The target was ribosomal RNA small subunit methyltransferase E from Bacillota, possibly a single domain of it. Its site combined helices with neighbouring loops, mixing charged and hydrophobic side chains. All structures and binding outcomes here came from computation rather than experiment.

Target sequence: MSKEDIICEITGEIDRNNETEITVTLCQGIPKQTKMETIIQQNVELGVKNFIPLITERTVVKLNDKDREQKKLDRWRKIAKESSKQSKRNLVPQVEDIITVKELAERLKDEDAQIIVPYELEDMKTLKEVLSEPKQQYYVIIGPEGGFDIKEIDMLREAGAHIVTLGKRILRTETAGLVASSVIMYACDEMI

Starting antibody Fv: VH: EVKLVESGGGLVQPGGSLRLSCATSGFNLDKALMAWVRQPPGKALEWLAFIIRNIYHTTTDYSASVKGRFTISRDNSQSILYLQMNTLRAEDSATYYCARMRLFDTKSAYWGQGTLVTVSA VL: QVLMTQTPLSLPVSLGDQASISCRSSQSLLVKKGPSRLEWYLQKPGQSPKLLIYKASERASGVPDRFSGSGSGTDFTLKISRVEAEDLGVYYCFQNSLFSSTFGGGTKLEIK

The predicted pose of the binder on its target:
């Protein structure tokens, strides 16, 4: 009996595996208003498996009350669960606890992953240029409406991030993550 | 092609002011790491100031030797980088270069040909 | 402030010789998951500086392969395998940290 046969029997139906082979984690600087809910819903539909909300230097929303923070997390986790059901996914994507960019950078130094930070500067590599070698894990790191402070970008680069352009046009924070994740999914044959 | 051309140097008395200009072409100035670097005659290069923009804001910083006296700025519509130099001292005498510095994984840096500033009575 | 010390200050050579230039930083330039933030520039007589090496060992666009950089942490070396007349000038190491970037004192490569 092959390992493949056992997996098929355990999951019930092979033709119903709607999960990607790769893992994309969206690390999102917390935006204004309810944009985070839209970001989670749309990226769950795309196949993103994990969300890390970020407090950044330029985040306008202040989360200095643990009860308010927990209420936001509960709401986001509920949206991830509901969107997963609507998209007929096999797994509920995780929404992790809120961390800073510095904490994220320290964590990522030990990850065997491609780490991608869209940023608007001249002479930056394109996402296509850095996706030449396949990986199993991808981190997409998106700032809030105000973008990242250059010190935050430098910390992420020191942790192994590729700083990339998504093209000549400016993308809104809720759009940039979806675009970058979609290109990664395409490059990894997850959109066949 | 990337080009940088400094101007505005000259002779000035101690305590005086000058504004240096750097005309740029071949790239988008408001998306670049730009710097001013000086070199006194026969001496080493000294990093002075930088300006960089993300999508929404500009960050600047200065070396201790010029902080409070010099101001880096830019005019993106004219593609000109500036260095306003106030309260000039004899030790500010140097050739001043503007540069587009490499950042992160980029492979190139670009320098102008320099403009001479002499601070002397 | 990170101090960058270059040795020698002057390096006389004959054409075709190998040349070796040292740069030491007062603080480690190690990055846990990336290359050291060390660059080398050449300033030819009467010209502005030009980038030779970045990330301690990567050649800039158009730089001949006779130039090589090595080292990590605090000790860095630029090597020229066969010196040509176009290689003469002053070499600067540069630590590329936005808020505290510094140049070394320079090394003049000149004919004996």
């Amino acid at each position: 009996m092959s390992k493949e046969d056992i997996i098929c029997e355990i999951t019930g139906e092979i033709d119903r595996n709607n999960e990607t082979e790769i893992t994309v984690t969206l690390c999102q600087g917390i935006p204004k208003q309810t944009k985070m809910e839209t970001i989670i819903q749309q990226n769950v539909e795309l196949g993103v498996k994990n969300f890390i909300p970020l407090i950044t230097e330029r985040t306008v929303v202040k989360l200095n009350d643990k009860d308010r923070e927990q209420k936001k997390l509960d709401r986001w986790r509920k949206i991830a669960k509901e969107s997963s059901k609507q998209s007929k996914r096999n797994l509920v994507p995780q929404v992790e606890d809120i961390i800073t960019v510095k904490e994220l950078a320290e964590r990522l130094k030990d990850e065997d992953a491609q780490i991608i930070v869209p940023y608007e500067l001249e002479d930056m590599k394109t996402l296509k240029e850095v996706l030449s070698e396949p990986k199993q894990q991808y981190y997409v790191i998106i700032g809030p409406e105000g973008g990242f402070d250059i010190k935050e970008i430098d910390m992420l680069r020191e942790a192994g991030a590729h700083i990339v352009t998504l093209g000549k046009r400016i993308l809104r924070t809720e759009t940039a993550g979806l675009v970058a994740s979609s290109v990664i999914m395409y490059a990894c044959d997850e959109m066949i | 092609e990337v080009k940088l051309v400094e101007s505005g140097g000259g002779l000035v008395q101690p305590g005086g002011s000058l504004r240096l200009s750097c005309a740029t072409s071949g790239f988008n100035l408001d998306k670049a790491l730009m710097a001013w670097v000086r070199q006194p005659p026969g001496k080493a290069l000294e990093w002075l100031a930088f300006i960089i923009r993300n999508i929404y804001h500009t960050t600047t910083d200065y070396s201790a030797s010029v902080k409070g006296r010099f101001t880096i700025s830019r005019d993106n519509s004219q593609s000109i980088l500036y260095l306003q130099m106030n309260t000039l001292r004899a030790e500010d005498s140097a050739t001043y270069y503007c540069a587009r510095m490499r950042l992160f994984d980029t492979k190139s840096a670009y320098w102008g040909q320099g403009t001479l500033v002499t601070v002397s009575a | 402030q990170v101090l960058m010390t270059q040795t020698p200050l002057s390096l006389p050579v004959s054409l075709g010789d190998q040349a070796s230039i040292s740069c030491r930083s007062s603080q480690s330039l190690l990055v846990k998951k990336g290359p050291s933030r060390l660059e080398w520039y050449l300033q030819k007589p009467g010209q502005s500086p030009k980038l030779l090496i970045y990330k301690a060992s990567e050649r800039a666009s158009g730089v001949p392969d006779r130039f090589s950089g090595s080292g990590s942490g605090t000790d860095f070396t630029l090597k020229i395998s066969r010196v040509e007349a176009e290689d003469l000038g002053v070499y600067y190491c540069f630590q590329n940290s936005l808020f505290s970037s510094t140049f070394g004192g320079g090394t003049k490569l000149e004919i004996k």

Numbering ran sequentially along each chain. Each variant was built on and compared with the parent sequence, the best design so far, and its mutations were carried forward only where stated.

The first variant combined heavy-chain Arg100Gln with light-chain Arg37Lys and Leu98Ser. Arg100 had formed a salt bridge with target Asp123, Arg37 had paired with target Asp154 and Glu158, and Leu98 had grazed target Ile150. Binding was predicted to be greatly impaired. No reliable pose emerged, though weakened charge pairing was a plausible cause.

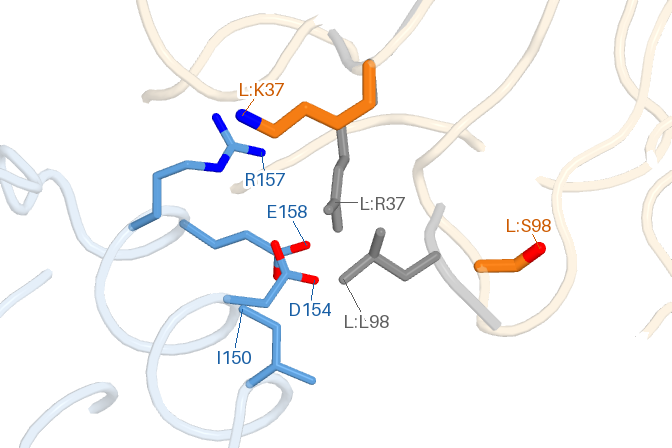
Light-chain Arg37Lys and Leu98Ser overlaid on the parent pose near target Ile150, Asp154 and Glu158, with old side chains gray, new ones orange and target residues blue. Dashes in these pictures mark polar contacts in a single prediction; the text counts only contacts that most of the models share.

Heavy-chain Ile52Tyr and Tyr56Asn came with light-chain Lys32Gln and Phe99Tyr. The old residues had touched, respectively, target Leu121 and Ile150; Gly146 and Gly147; Lys109; and Ile150 and Lys151. The set was predicted to impair binding severely, leaving the pose uncertain. Tyrosines may have crowded target Ile150.

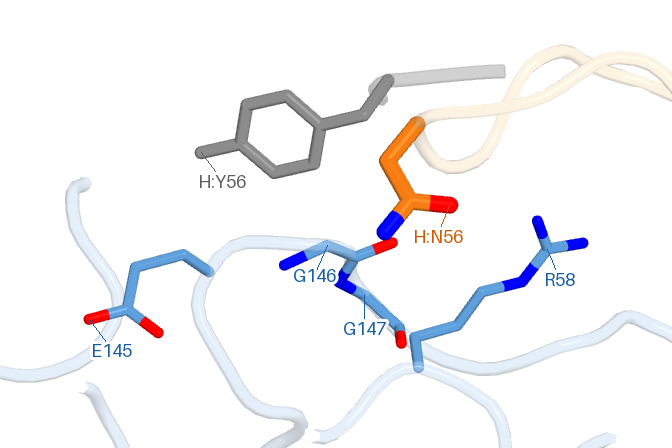
Heavy-chain Tyr56Asn overlaid on the parent pose near target Gly146 and Gly147.

Heavy-chain Arg53Leu, Ile55Asn and Phe104Glu followed. Arg53 had brushed target Leu121, Ile55 had rested on target Glu120 and Ile170, and Phe104 had lain against target Met124, Ile150, Ile153, Arg157 and Ile163. Predicted binding fell sharply, without a dependable pose. Placing a carboxylate in that largely hydrophobic patch was the likeliest cost.

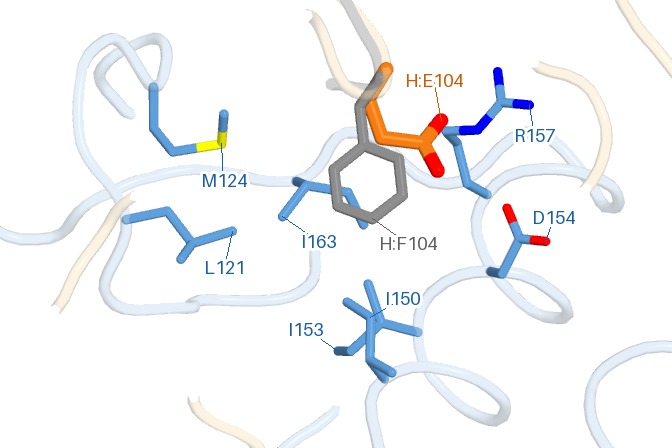
Heavy-chain Phe104Glu overlaid on the parent pose near target Ile150, Ile153 and Arg157.

Heavy-chain Asn54Asp changed a CDR-H2 residue lying against target Tyr119, while light-chain Ser97Arg changed one with no steady contact. Predicted binding stayed about level. Asp54 gained a salt bridge to target Arg58 and Arg97 grazed target Glu158; the cost of stripping water from these charges may have offset the attraction.

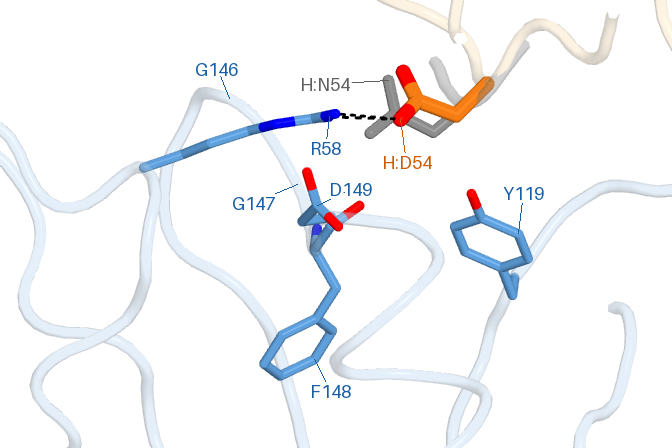
Heavy-chain Asn54Asp near target Arg58 and Tyr119.

Heavy-chain Ala32Val and Leu103Pro both altered neighbours of target Leu121, which Ala32 had only skimmed and Leu103 had leaned on. The pair was predicted to impair binding heavily, and the complex could not be modelled confidently. Proline may have distorted CDR-H3.

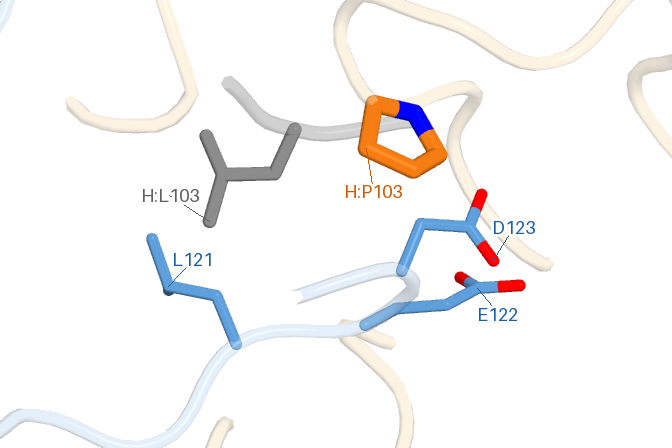
Heavy-chain Leu103Pro near target Leu121 and Glu122.

Heavy-chain Arg100Val removed the partner of target Asp123, and light-chain Val31Leu enlarged a residue touching target Glu158. A large loss of binding was predicted, with no trustworthy pose. Both variants lacking Arg100 had now fared poorly, suggesting that its charge mattered, though neither isolated it.

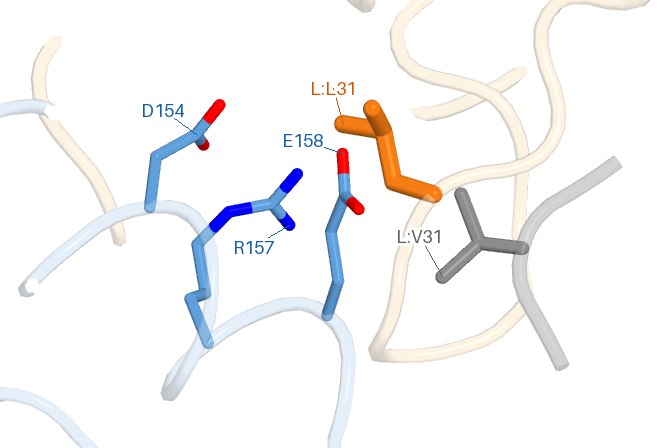
Light-chain Val31Leu overlaid on the parent pose near target Arg157 and Glu158.

Next came heavy-chain Ala32Thr, at the edge of target Leu121, heavy-chain Thr59Leu, against target Ile150, and light-chain Gly34Tyr, at a position without steady contact. Together they were predicted to impair binding greatly. The pose was unresolved, so added bulk or lost glycine flexibility remained guesses.

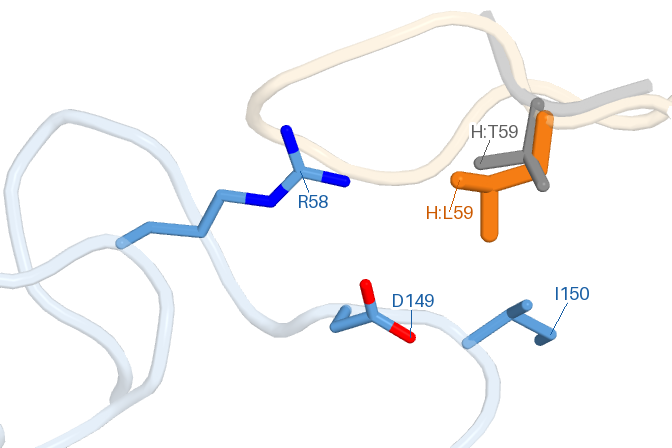
Heavy-chain Thr59Leu overlaid on the parent pose near target Arg58 and Ile150.

Heavy-chain Asn54Asp and Tyr56Asp, beside target Tyr119 and Gly146–Gly147 respectively, joined light-chain Val31Ile and Lys33Asn. Val31 had touched target Glu158, and Lys33 had hydrogen-bonded to the target Glu111 backbone. Predicted binding hardly changed. In a shifted pose, Asp54 paired with target Arg58, Ile31 reached target Arg157, and light-chain Lys32 bonded to the backbone of target Leu108 and Glu111. Asp56 disengaged and heavy-chain contacts with target Ile170 and Lys125 disappeared, perhaps cancelling the gains.

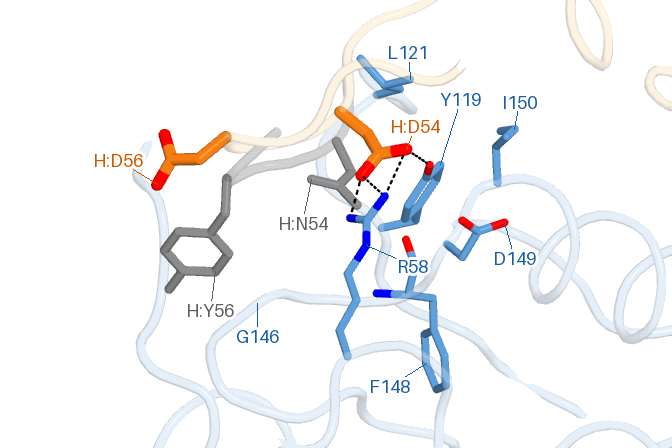
Heavy-chain Asn54Asp and Tyr56Asp near target Arg58, Tyr119 and Gly146.

Heavy-chain Ile55Leu and Lys107Val were tried with light-chain Phe99Leu. Ile55 had contacted target Glu120 and Ile170, Lys107 had brushed target Asp123, and Phe99 had covered target Ile150 and Lys151. Binding was predicted to remain similar. Val107 made no steady contact, but Leu55 kept target Ile170 and Leu99 kept target Lys151, so modest hydrophobic swaps appeared tolerable.

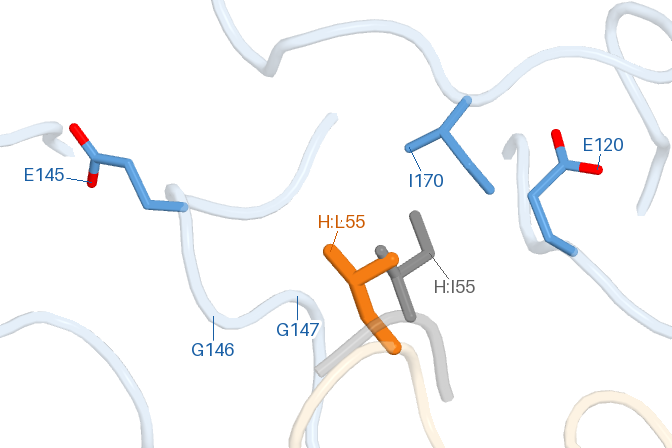
Heavy-chain Ile55Leu near target Glu120 and Ile170.

Heavy-chain Ala32Val and Asn54Asp, near target Leu121 and Tyr119 respectively, were combined with light-chain Leu30Ala, which changed a residue without steady contact. This variant was predicted to improve binding and became the parent sequence. Val32 settled against target Glu122, while Asp54 paired with target Arg58 and hydrogen-bonded to Tyr119. Since Asn54Asp had appeared in neutral variants, its companions probably contributed. Valine's tolerance here also pointed to proline as the earlier problem.

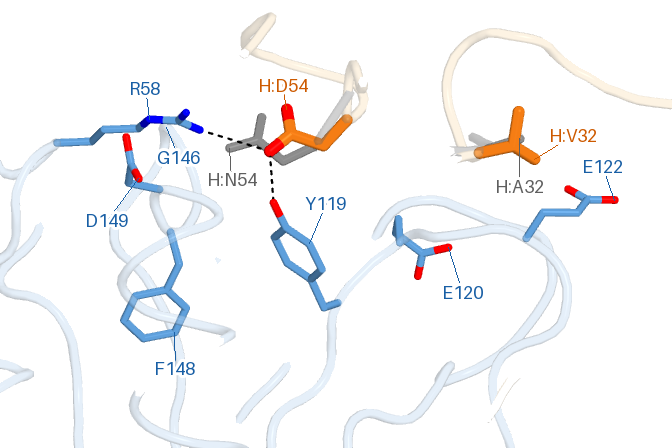
Heavy-chain Asn54Asp and Ala32Val near target Arg58, Tyr119 and Glu122.

Heavy-chain Asn28Lys and Tyr56Thr accompanied light-chain Phe99Asn. In the new parent, Asn28 had grazed target Glu122, Tyr56 had covered target Gly146 and Gly147, and Phe99 had touched target Lys151. These mutations were predicted to impair binding sharply, and no credible pose remained. Losing both aromatic surfaces at once may have been too costly.

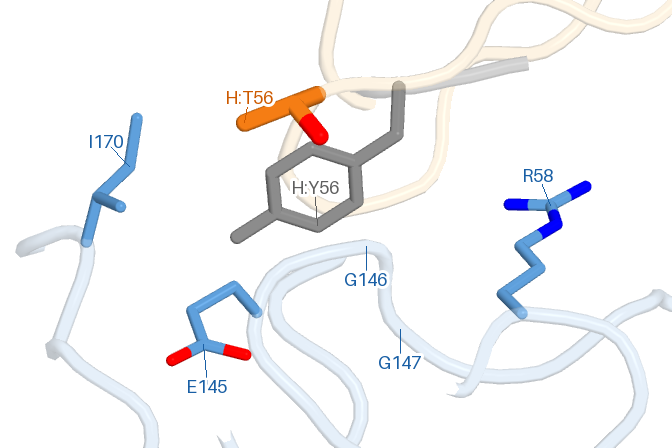
Heavy-chain Tyr56Thr overlaid on the parent pose near target Gly146 and Gly147.

Heavy-chain Tyr56His changed the ring over the same target glycines, and light-chain Leu98Arg replaced a residue now resting on target Ile150. Modelled binding was greatly impaired. His56 kept target Gly146 and bonded to the Glu145 backbone, whereas Arg98 left target Ile150 and only skimmed Asp154 and Glu158. Trading hydrophobic contact for a poorly paired charge probably hurt.

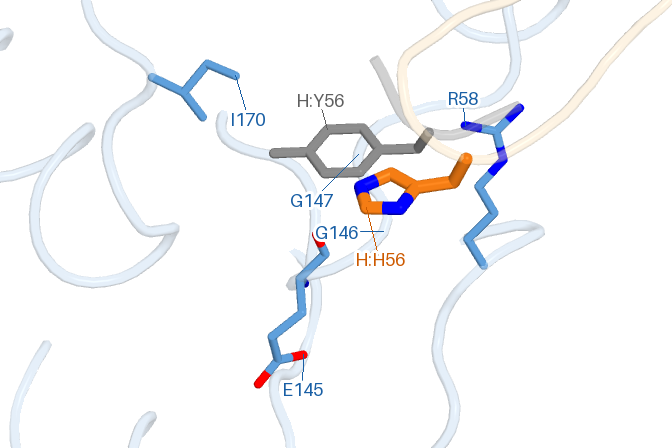
Heavy-chain Tyr56His near target Glu145 and Gly146.

The heavy chain then received Ile55Asn, Met101Tyr, Leu103Ile and Thr106Gly. Ile55 had touched target Glu120 and Ile170, Met101 nothing steadily, Leu103 target Leu121, and Thr106 target Asp123. The combination was predicted to impair binding markedly. Ile103 held its contact and Tyr101 made none, but Asn55 lost target Ile170 and Gly106 disengaged. Reduced packing and a looser CDR-H3 were plausible causes.

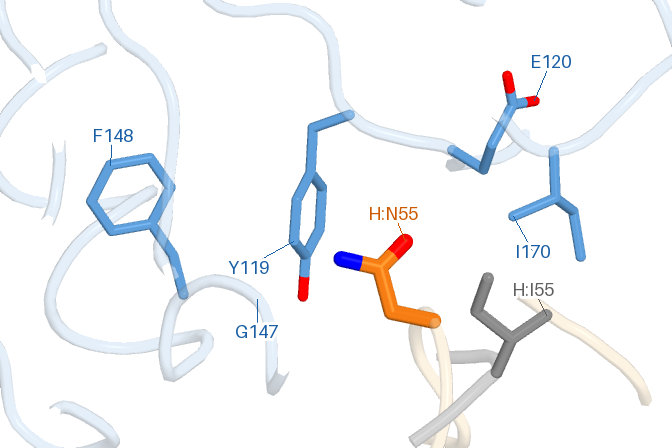
Heavy-chain Ile55Asn near target Glu120, Gly147 and Ile170.

Light-chain Val31Ile and Lys33Asn returned on their own. In this parent, Val31 had no steady contact, while Lys33 bonded to the backbone of target Leu108 and Glu111. The pair was predicted to improve binding and was carried forward. Ile31 lay against target Arg157 and Glu158. Asn33 withdrew, and light-chain Lys32 took over the backbone bonds, giving up a salt bridge to target Asp110. CDR-L1 apparently fitted better in this arrangement.

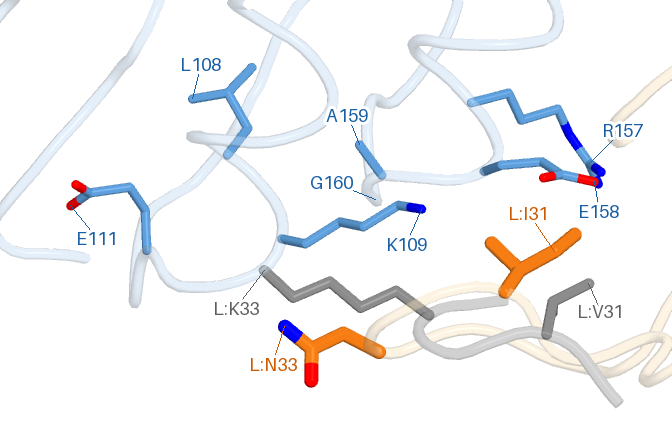
Light-chain Lys33Asn and Val31Ile near target Leu108, Glu111, Arg157 and Glu158.

Light-chain Gly34Ser and Ser97Arg altered two residues without steady contacts. Predicted binding was essentially unchanged. Ser34 hydrogen-bonded to target Arg157 and Arg97 formed a salt bridge with target Glu158, but water may have competed for these polar groups.

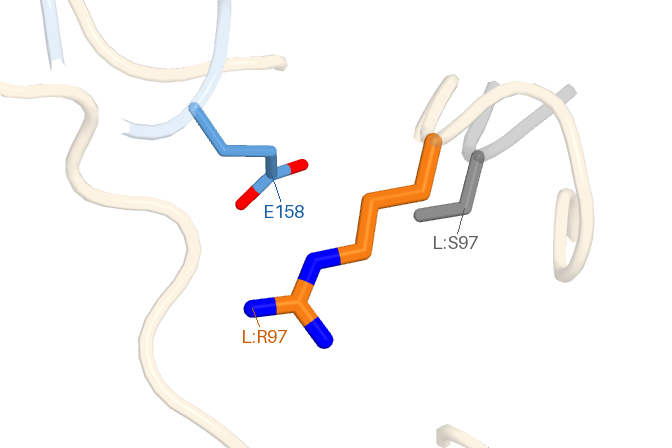
Light-chain Ser97Arg near target Glu158.

Heavy-chain Asp30Asn was combined with light-chain Ser97Arg, Phe99Trp and Ser100Asp. Only Phe99 had held a steady contact, with target Lys151. Binding was predicted to improve, and all four mutations were kept. Trp99 spread across target Asp154, Met155 and Glu158, Arg97 made only glancing contact, and Asn30 and Asp100 made none. In the heavy chain, Phe50 reached target Ile150 and Asp61 paired with target Lys151, while Val32 lost target Glu122. The larger indole plausibly drove the gain, although it was never tested alone.

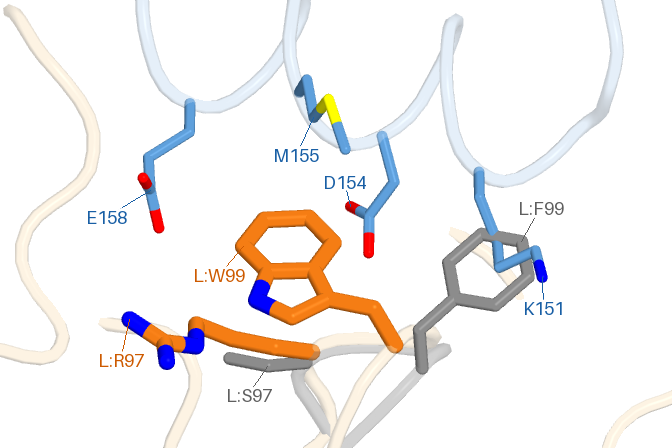
Light-chain Phe99Trp and Ser97Arg near target Asp154, Met155 and Glu158, with the old binder overlaid on the new pose.

That variant was the best overall, with a confidently modelled interface and far better predicted binding than the start. It carried heavy-chain Asp30Asn, Ala32Val and Asn54Asp, and light-chain Leu30Ala, Val31Ile, Lys33Asn, Ser97Arg, Phe99Trp and Ser100Asp.

Final sequence: VH: EVKLVESGGGLVQPGGSLRLSCATSGFNLNKVLMAWVRQPPGKALEWLAFIIRDIYHTTTDYSASVKGRFTISRDNSQSILYLQMNTLRAEDSATYYCARMRLFDTKSAYWGQGTLVTVSA VL: QVLMTQTPLSLPVSLGDQASISCRSSQSLAIKNGPSRLEWYLQKPGQSPKLLIYKASERASGVPDRFSGSGSGTDFTLKISRVEAEDLGVYYCFQNRLWDSTFGGGTKLEIK

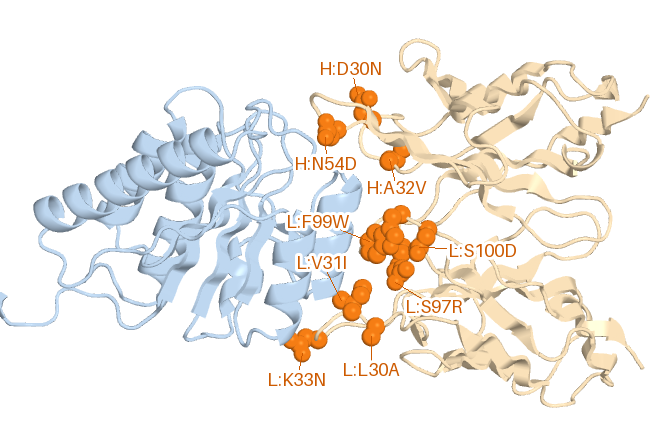
The final complex, with the target pale blue, the binder pale orange and side chains differing from the start as orange spheres.

The predictions favored hydrophobic cover for target Leu121, Ile150 and Ile153, supplied by heavy-chain Phe50, Ile52, Leu103 and Phe104 and light-chain Leu98. Target Ile170 suited isoleucine or leucine at heavy-chain 55, and the helix face from target Asp154 to Glu158 suited light-chain Ile31 and Trp99. Around this core, the models favored complementary charges: heavy-chain Asp54 and Asp61 for target Arg58 and Lys151, and light-chain Arg37 for target Asp154 and Glu158. Light-chain Lys32 supplied hydrogen bonds to the backbone of target Leu108 and Glu111.

Extra salt bridges did not reliably improve predicted binding. Although always tested in combination, the changes the predictions argued against were polar or charged residues at heavy-chain 55 and 104 or light-chain 98, proline at heavy-chain 103, and removal of heavy-chain Arg100.